Interviewer: Which surface does this antibody Fv cover on its target, a BolA family transcriptional regulator from a Pelagibacteraceae bacterium?

The target sequence is: MNLDNIKILLQDISQFEILEIIDNSAKHKGHTGVENSSTMLTHVELRILNKNNLNKIDIHRTIHKKLDSVFKFGLHSLEIKISNR

The starting design is: VH: QVQLTESGPGLVAPSQSLSITCTVSGFSLTDYGVHWVRQPPGKGLEWLVVIFPDGSTLYNSALKSRLSISKDNSKSQVFLKMNSLQTDDTAMYYCARGVSLDYWGQGTTLTVSS VL: DIELTQSPATLSVTPGDSVSLSCRASQSVGFMLHWYQQKSHESPRLLIKYMSTLDSGIPSRFSGSGSGTDFTLSINSVETEDFGMYFCQQRNLKGSTFGGGTKLEIK

The two are predicted to dock like this:
């Protein structure tokens, strides 16, 4: 599983804007293993622009529905940061 | 009930243009991308193009100069155009939904022949 | 472009046999690999999405496995309704490609 897989799954969203998809896996690597040439994607941060003033719970539900498959491929943490600018 | 239905001209002459429509129901074009896929008689599947909910597109690089895709969200319709048709463009043309292509139309046949 | 190579081109089996179909990618596709069944004169039907997830309504005798570049569709105890073509498909940020297909036919 890689960052491109996350991007592809999120392409079927138009209700809000995905500003940035951040791989935070390196920040949590110390005790789980050594990085090899293939990046293990375990921690992802999403930065969202809520231009349409949607309910934040609905944004979280939409994102989790689209990303349902990634958690069985080693994703440990998904952090969602929502801005209204 | 998710449904996709293709409609097109059936028979066209070489050098002319194809215009086909995918009409969808049971989902919104603002929630799912729609793809076009073709299959020549007795052959495999060839991916052509996708239009995403936000209107952005990706094209098969080998065919990009001849293809265009658009949609009308309010009519639940996706439009495919292909220019400069050749006999080897003869195929069944399908539209299909989503990242995993979980629903397909029944297809519409295009024959390119003089 | 990512090339998907399916093998064998044709599998001849008797109902009740168990089979495995191979799909090999020229580059890693992660888990973005899907399997479709196509019977004669029909549209393709999604069987397995994201490498190993059975689509709704698909019999449990179908399963998918693999890693990155090597993928397998398994059918445990083939039934007469399973004969037809099987295609794998990958998706990346540039688009998508299909494998050439494997024909499953009665022996």
């Amino acid at each position: 599983m890689n960052l491109d897989n996350i991007k592809i799954l999120l392409q079927d969203i138009s209700q809000f804007e995905i500003l940035e998809i951040i791989d935070n896996s390196a920040k949590h690597k110390g005790h789980t293993g050594v990085e090899n040439s293939s990046t293990m994607l375990t921690h992802v941060e999403l930065r969202i622009l809520n231009k349409n003033n949607l309910n934040k719970i609905d944004i979280h539900r939409t994102i989790h529905k689209k990303l349902d498959s990634v958690f069985k491929f080693g994703l440990h943490s998904l952090e969602i940061k929502i801005s209204n600018r | 009930q998710v449904q996709l239905t293709e409609s097109g001209p059936g028979l066209v002459a070489p050098s002319q243009s194809l215009s086909i429509t995918c009409t969808v129901s049971g989902f919104s074009l603002t929630d799912y991308g729609v793809h076009w896929v073709r299959q020549p008689p007795g052959k495999g599947l060839e991916w052509l193009v996708v239009i995403f909910p936000d209107g952005s597109t990706l094209y098969n690089s080998a065919l990009k100069s001849r293809l265009s895709i658009s949609k009308d969200n309010s009519k639940s319709q996706v439009f495919l155009k292909m220019n400069s048709l050749q006999t080897d463009d003869t195929a069944m043309y399908y539209c299909a939904r989503g990242v995993s292509l979980d629903y397909w139309g029944q297809g519409t046949t295009l024959t390119v022949s003089s | 472009d990512i090339e998907l190579t399916q093998s064998p081109a044709t599998l001849s089996v008797t109902p009740g046999d168990s089979v495995s179909l191979s799909c090999r990618a020229s580059q890693s596709v992660g888990f973005m690999l899907h399997w479709y069944q196509q019977k004669s004169h029909e549209s393709p039907r999604l069987l397995i999405k994201y490498m190993s997830t059975l689509d709704s309504g698909i019999p449990s005798r179908f399963s998918g496995s693999g890693s990155g570049t090597d993928f397998t569709l398994s059918i445990n105890s083939v039934e007469t309704e399973d004969f037809g073509m099987y295609f794998c498909q990958q998706r990346n940020l540039k688009g998508s490609t299909f494998g050439g297909g494997t024909k499953l036919e009665i022996k």

Designer: It covers the first helix, including N5, I8, L9 and Q11, the following loop from D12 to Q15, and a helical stretch from K65 to F73. Binder residues carry VH or VL, while bare ones belong to the target, and numbering runs sequentially along each chain. All structures and outcomes here are computed predictions, so real binding may differ.

Interviewer: What happens with the first candidate, VL G30I/L93H?

Designer: VL G30 grazes N5, and VL L93 rests against D4, K7 and I8. The candidate comes out behind the start in the prediction. Isoleucine reaches M1, but histidine only skims D4 and I8, and VL F31 leaves V70. The lost packing probably outweighs the new contact.

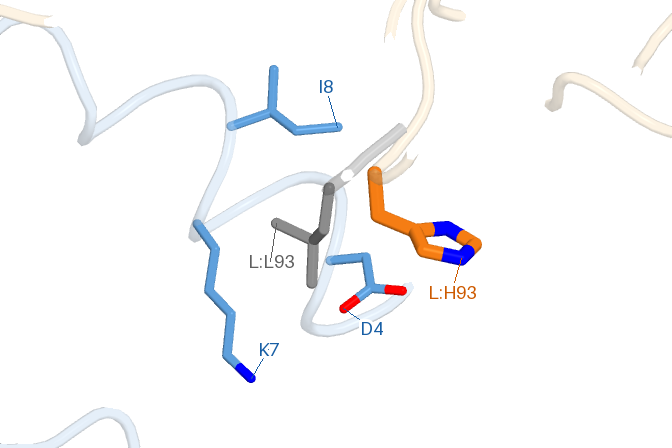
VL L93H near target D4, K7 and I8, with the old side chain gray, the new one orange and target residues blue. Only one of the repeated predictions is pictured each time, with dashes for its possible hydrogen bonds; the text goes by what most predictions agree on, which may be fewer bonds.

Interviewer: What about VH Y32K/P53A with VL Y50A/T53D?

Designer: VH Y32 brushes D12 and K66, VH P53 meets D12, VL Y50 covers L9 and S69, and VL T53 hydrogen-bonds to K72. Predicted affinity decreases. VL D53 forms a salt bridge with K72 and VH A53 adds a backbone bond to D12, but VH K32 and VL A50 make only faint contact. VH V99 also leaves I8 and L9, and VH D31 loses its bond to K66. Uncovering the hydrophobic patch may be the main cost.

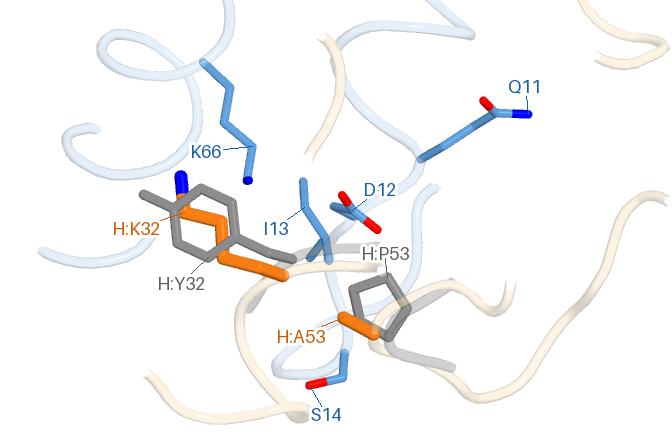
VH Y32K/P53A near target D12, S14 and K66.

Interviewer: And VH F52Q with VL F31L?

Designer: VH F52 lies against Q11, while VL F31 spans M1, N5, L9, V70 and F73. This is expected to be a weaker binder. Glutamine hydrogen-bonds to Q11, and leucine bonds to N5 through its backbone but misses L9. Those bonds apparently cannot replace two broad aromatic surfaces.

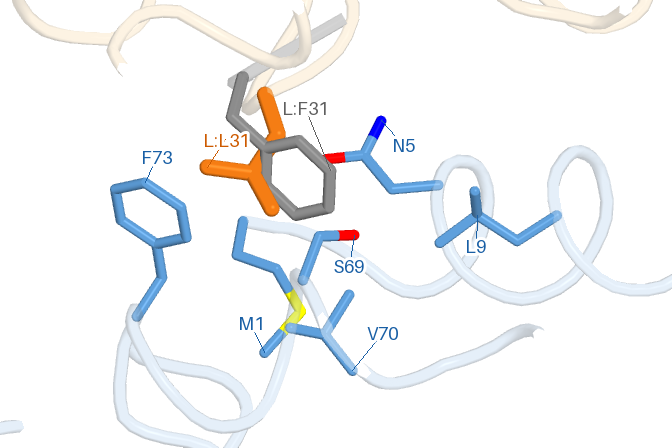
VL F31L near target M1, N5, L9, V70 and F73.

Interviewer: How does VL G30S/L54R fare?

Designer: VL G30 hardly reaches N5, and VL L54 has no lasting target contact. The pair brings a predicted gain and becomes the running best. Serine hydrogen-bonds to N5 and the backbone of M1, while arginine makes no steady contact. The small hydroxyl is the likelier cause, though neither mutation appears alone.

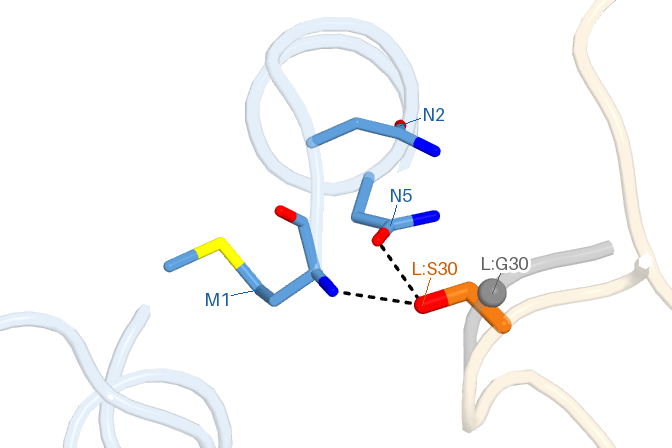
VL G30S near target M1, N2 and N5.

Interviewer: What of VL S30Q/F31L/M32S/Y50Q?

Designer: VL S30 holds those two bonds, VL F31 contacts M1, N5, V70 and F73, VL M32 meets N5 and I8, and VL Y50 covers L9 and S69. The predicted loss is large. The variant cannot be placed reliably, so its contacts are unknown. Removing so much hydrophobic surface at once is a plausible cause.

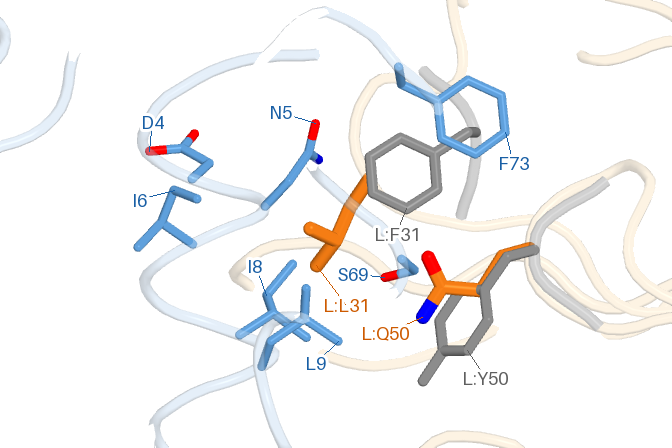
VL F31L/Y50Q, overlaid on the earlier design's pose, near target N5, L9, S69 and F73.

Interviewer: And VH T30I/G33S/F52Q with VL Y50F?

Designer: The backbones of VH T30 and VH G33 bond to S14 and D12 respectively, VH F52 meets Q11, and VL Y50 covers L9 and S69. This comes out behind in the prediction. Those contacts survive, with added hydrogen bonds to D12 and Q11, but VH D31 loses its K66 bond and VH V99 leaves L9. These indirect losses may explain it.

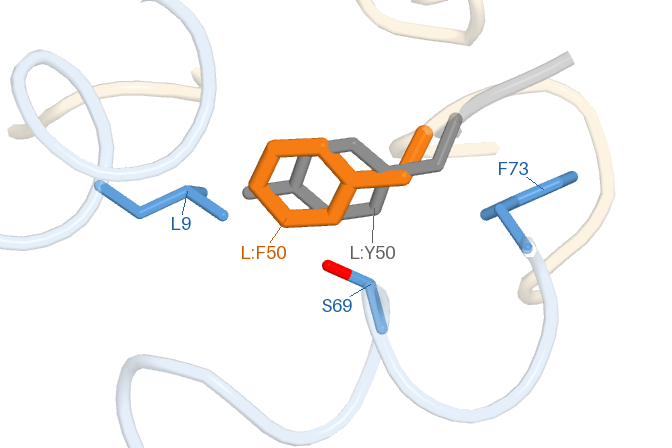
VL Y50F near target L9, S69 and F73.

Interviewer: What does VL S30L/L93G do?

Designer: VL S30 bonds to M1 and N5, and VL L93 sits against D4 and I8. Predicted affinity decreases sharply, and no dependable binding arrangement emerges. Leucine lacks the hydroxyl and glycine has no side chain, so two supports probably disappear together.

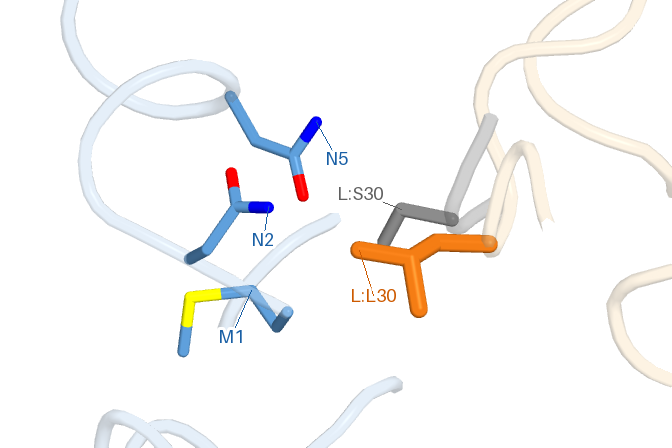
VL S30L near target M1, N2 and N5.

Interviewer: How about VH F52W/G98E with VL F31M/L93V?

Designer: VH F52 meets Q11, VH G98 grazes D12, VL F31 bridges both helices, and VL L93 contacts D4 and I8. The result is a predicted loss. Tryptophan and methionine preserve the old contacts, but valine misses I8, VH V99 leaves L9, and glutamate lands near the negative D12. Repulsion and thinner packing could both contribute.

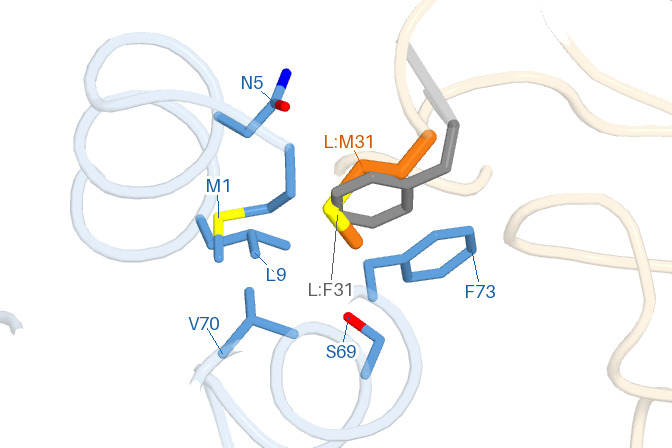
VL F31M near target M1, N5, S69, V70 and F73.

Interviewer: And VH F52K with VL S30A?

Designer: VH F52 leans on Q11, and VL S30 bonds to M1 and N5. This is expected to be a much weaker binder. Lysine keeps contact with Q11 and adds a hydrogen bond, but alanine only brushes M1 and N5, and VH V99 leaves L9. Losing both ring and hydroxyl is probably costly.

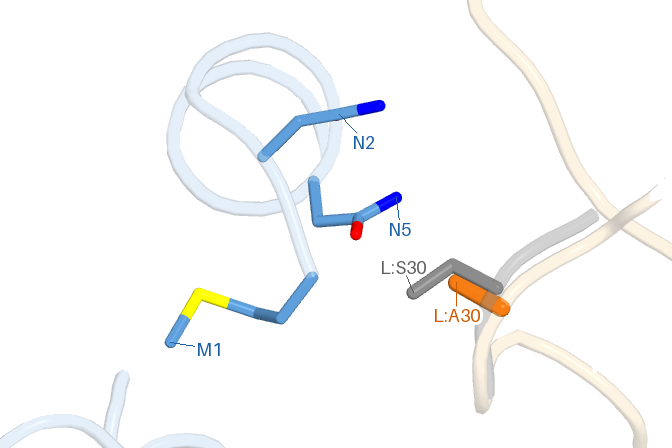
VL S30A near target M1, N2 and N5.

Interviewer: What about VH F52N with VL S30D?

Designer: The same residues are replaced, one against Q11 and one bonded to M1 and N5. The candidate comes out far behind in the prediction. Asparagine scarcely reaches Q11, and aspartate keeps only the N5 bond. VH V99 again leaves L9, and new contacts from VH P53 to Q11 and VL S52 to K72 seem insufficient compensation.

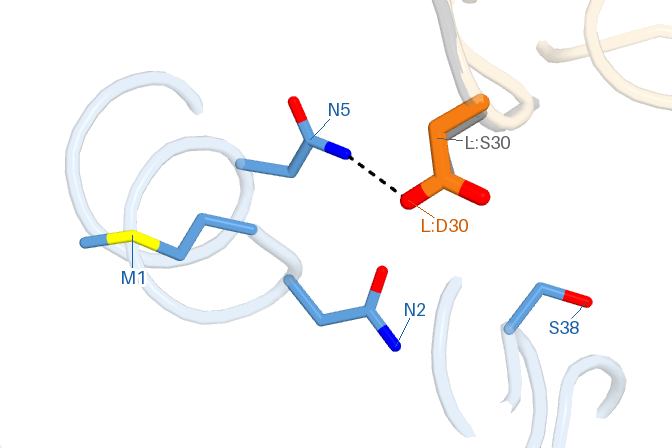
VL S30D near target M1, N2 and N5.

Interviewer: How does VH D31N/Y32R/F52I with VL L93F fare?

Designer: VH D31 bonds to Q15 and K66, VH Y32 skims D12, K65 and K66, VH F52 meets Q11, and VL L93 contacts D4 and I8. There is a large predicted loss. Isoleucine still meets Q11, but asparagine drops both bonds, phenylalanine misses I8, and VL S30 loses its N5 bond. Arginine also puts positive charge beside K66, which probably adds repulsion.

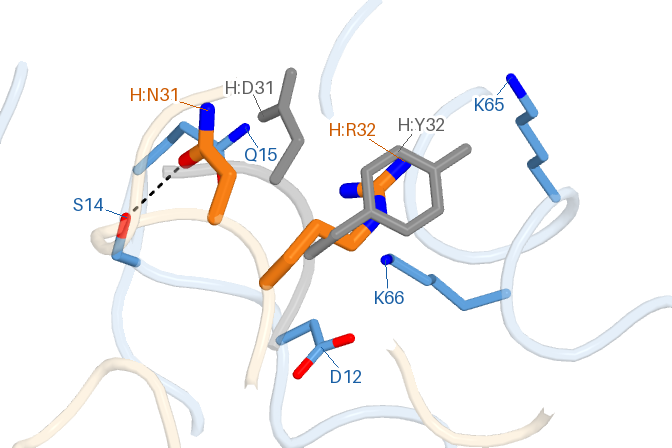
VH D31N/Y32R near target D12, Q15, K65 and K66.

Interviewer: And VH T30L/V99I?

Designer: VH T30 bonds to S14 through its backbone, and VH V99 lies against I8 and L9. Predicted affinity increases, and both mutations join the running best. Leucine keeps the backbone bond, which needs no particular side chain, while isoleucine contacts I8 and D12. Its extra carbon may fill the space better, but either mutation could be responsible.

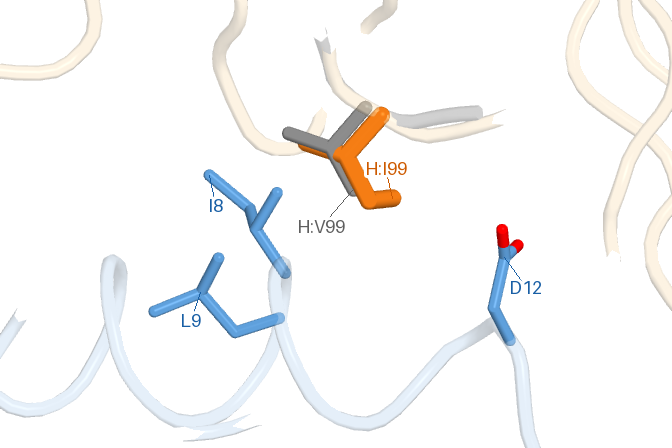
VH V99I near target I8, L9 and D12.

Interviewer: What happens with VL M32T/N92W?

Designer: VL M32 rests on I8, which VL N92 only grazes. This comes out far behind in the prediction. Both replacements touch I8 much as before, and VL T53 loses its K72 bond, though packing grows elsewhere. The contacts do not explain so large a drop.

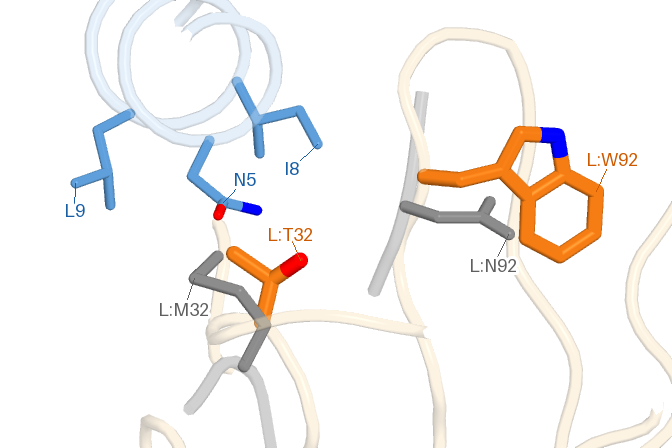
VL M32T/N92W near target N5, I8 and L9.

Interviewer: And with VL F31Y/N92T?

Designer: VL F31 contacts M1, N5, V70 and F73, and VL N92 brushes I8. Predicted affinity is essentially unchanged, so the running best stays. Tyrosine trades V70 for packing and a hydrogen bond at S69, threonine still brushes I8, and VL S30 loses its M1 bond. These changes may cancel.

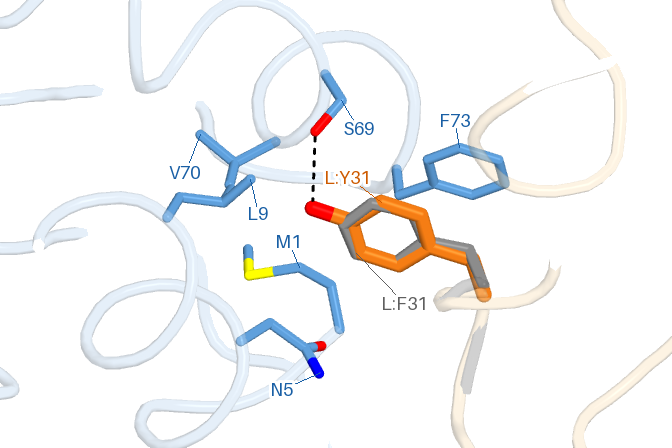
VL F31Y near target M1, N5, S69, V70 and F73.

Interviewer: What of VH D31S with VL F31H?

Designer: The backbone of VH D31 bonds to K66, and VL F31 covers M1, N5, V70 and F73. A weaker binder is expected. Serine keeps the K66 bond and adds one to Q15, while histidine bonds to S69 but gives up M1 and V70. A smaller, more polar ring probably suits this greasy patch less well.

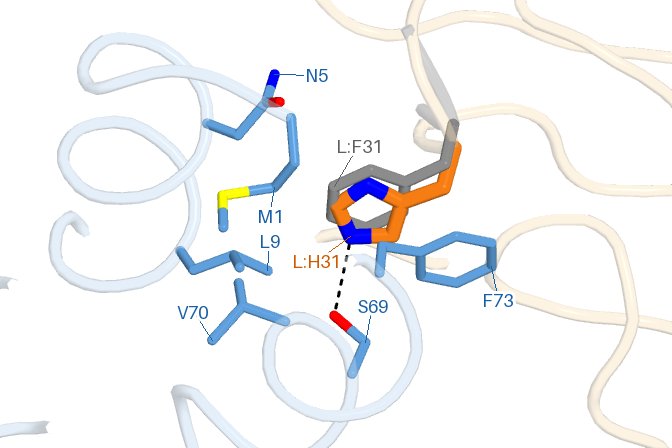
VL F31H near target M1, N5, S69, V70 and F73.

Interviewer: How about VH D54T with VL F31Y/D55E/N92T?

Designer: VH D54 skims I13 and S14, VL F31 covers that same patch, VL D55 has no stable contact, and VL N92 grazes I8. The candidate comes out ahead in the prediction and becomes the running best. VH T54 now packs against S14, while VL E55 still lacks a steady partner. VL Y31 again bonds to S69, and VL S30 loses its M1 bond. Since VL F31Y/N92T alone is neutral, the other two mutations appear to matter, with VH D54T the likelier contributor.

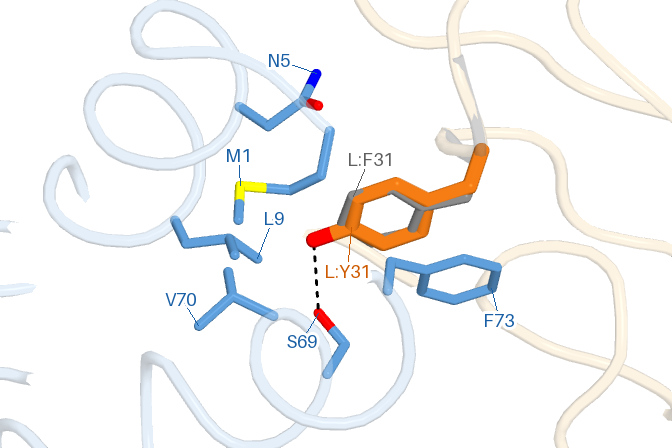
VL F31Y near target M1, N5, S69 and F73.

Interviewer: And VL Y31W/L93Y?

Designer: VL Y31 contacts M1, N5 and F73 and bonds to S69, while VL L93 rests on D4, K7 and I8. Predicted affinity decreases. Tryptophan gains L9, V70 and a bond to N5 but loses S69, and the new tyrosine trades D4 for Q11. The bulkier pair may fit less well, though the contacts give no clear reason.

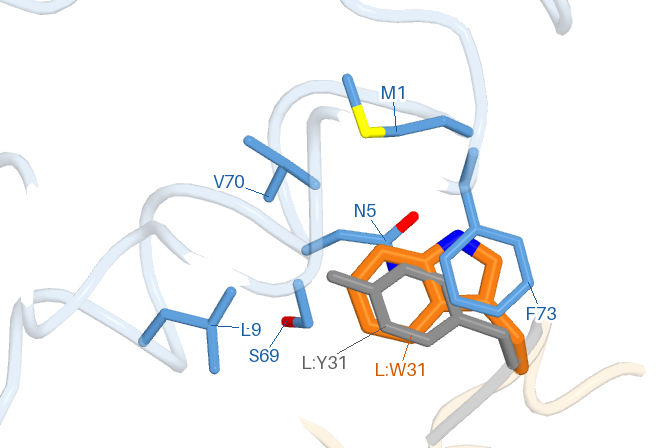
VL Y31W near target N5, L9, S69, V70 and F73.

Interviewer: Which design is best overall?

Designer: The one carrying VH T30L/D54T/V99I and VL G30S/F31Y/L54R/D55E/N92T. It is expected to be a much stronger binder than the start, and its interface is modelled with confidence.

Its sequence is: VH: QVQLTESGPGLVAPSQSLSITCTVSGFSLLDYGVHWVRQPPGKGLEWLVVIFPTGSTLYNSALKSRLSISKDNSKSQVFLKMNSLQTDDTAMYYCARGISLDYWGQGTTLTVSS VL: DIELTQSPATLSVTPGDSVSLSCRASQSVSYMLHWYQQKSHESPRLLIKYMSTRESGIPSRFSGSGSGTDFTLSINSVETEDFGMYFCQQRTLKGSTFGGGTKLEIK

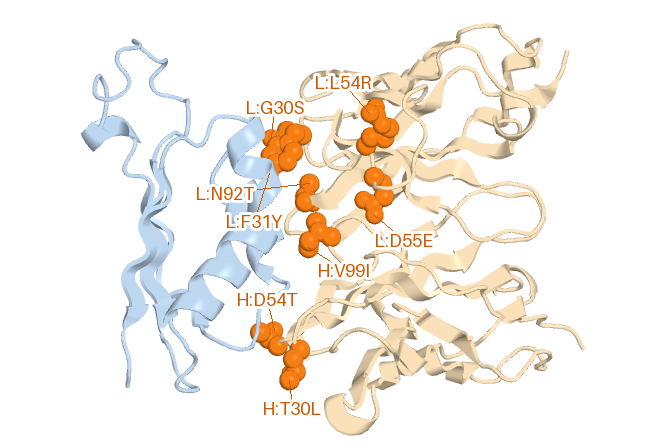
The whole final complex, with the target pale blue, the binder pale orange and side chains that differ from the start as orange spheres.

Interviewer: What does this target want from a binder?

Designer: The predictions favor hydrophobic cover across the two helices, edged with hydrogen bonds. That means phenylalanine or tyrosine at VL 31, an aromatic ring at VL 50 over L9, and VL M32, VL L93 and VH I99 around I8. VH F52 lies against Q11, and every candidate replacing it falls behind, though always alongside other mutations.

At the rim, they favor a small serine at VL 30 for N5 and probably threonine at VH 54 for S14. VL T53 and VL R91 bond to K72 and Q11, while the backbones at VH 30, 31 and 33 hold S14, K66 and D12.

Because the mutations come in groups, these preferences are inferences. The predictions argue against negative charge near D12, positive charge near K66, replacing the leucine at VL 93, and giving up broad hydrophobic packing for an extra polar bond.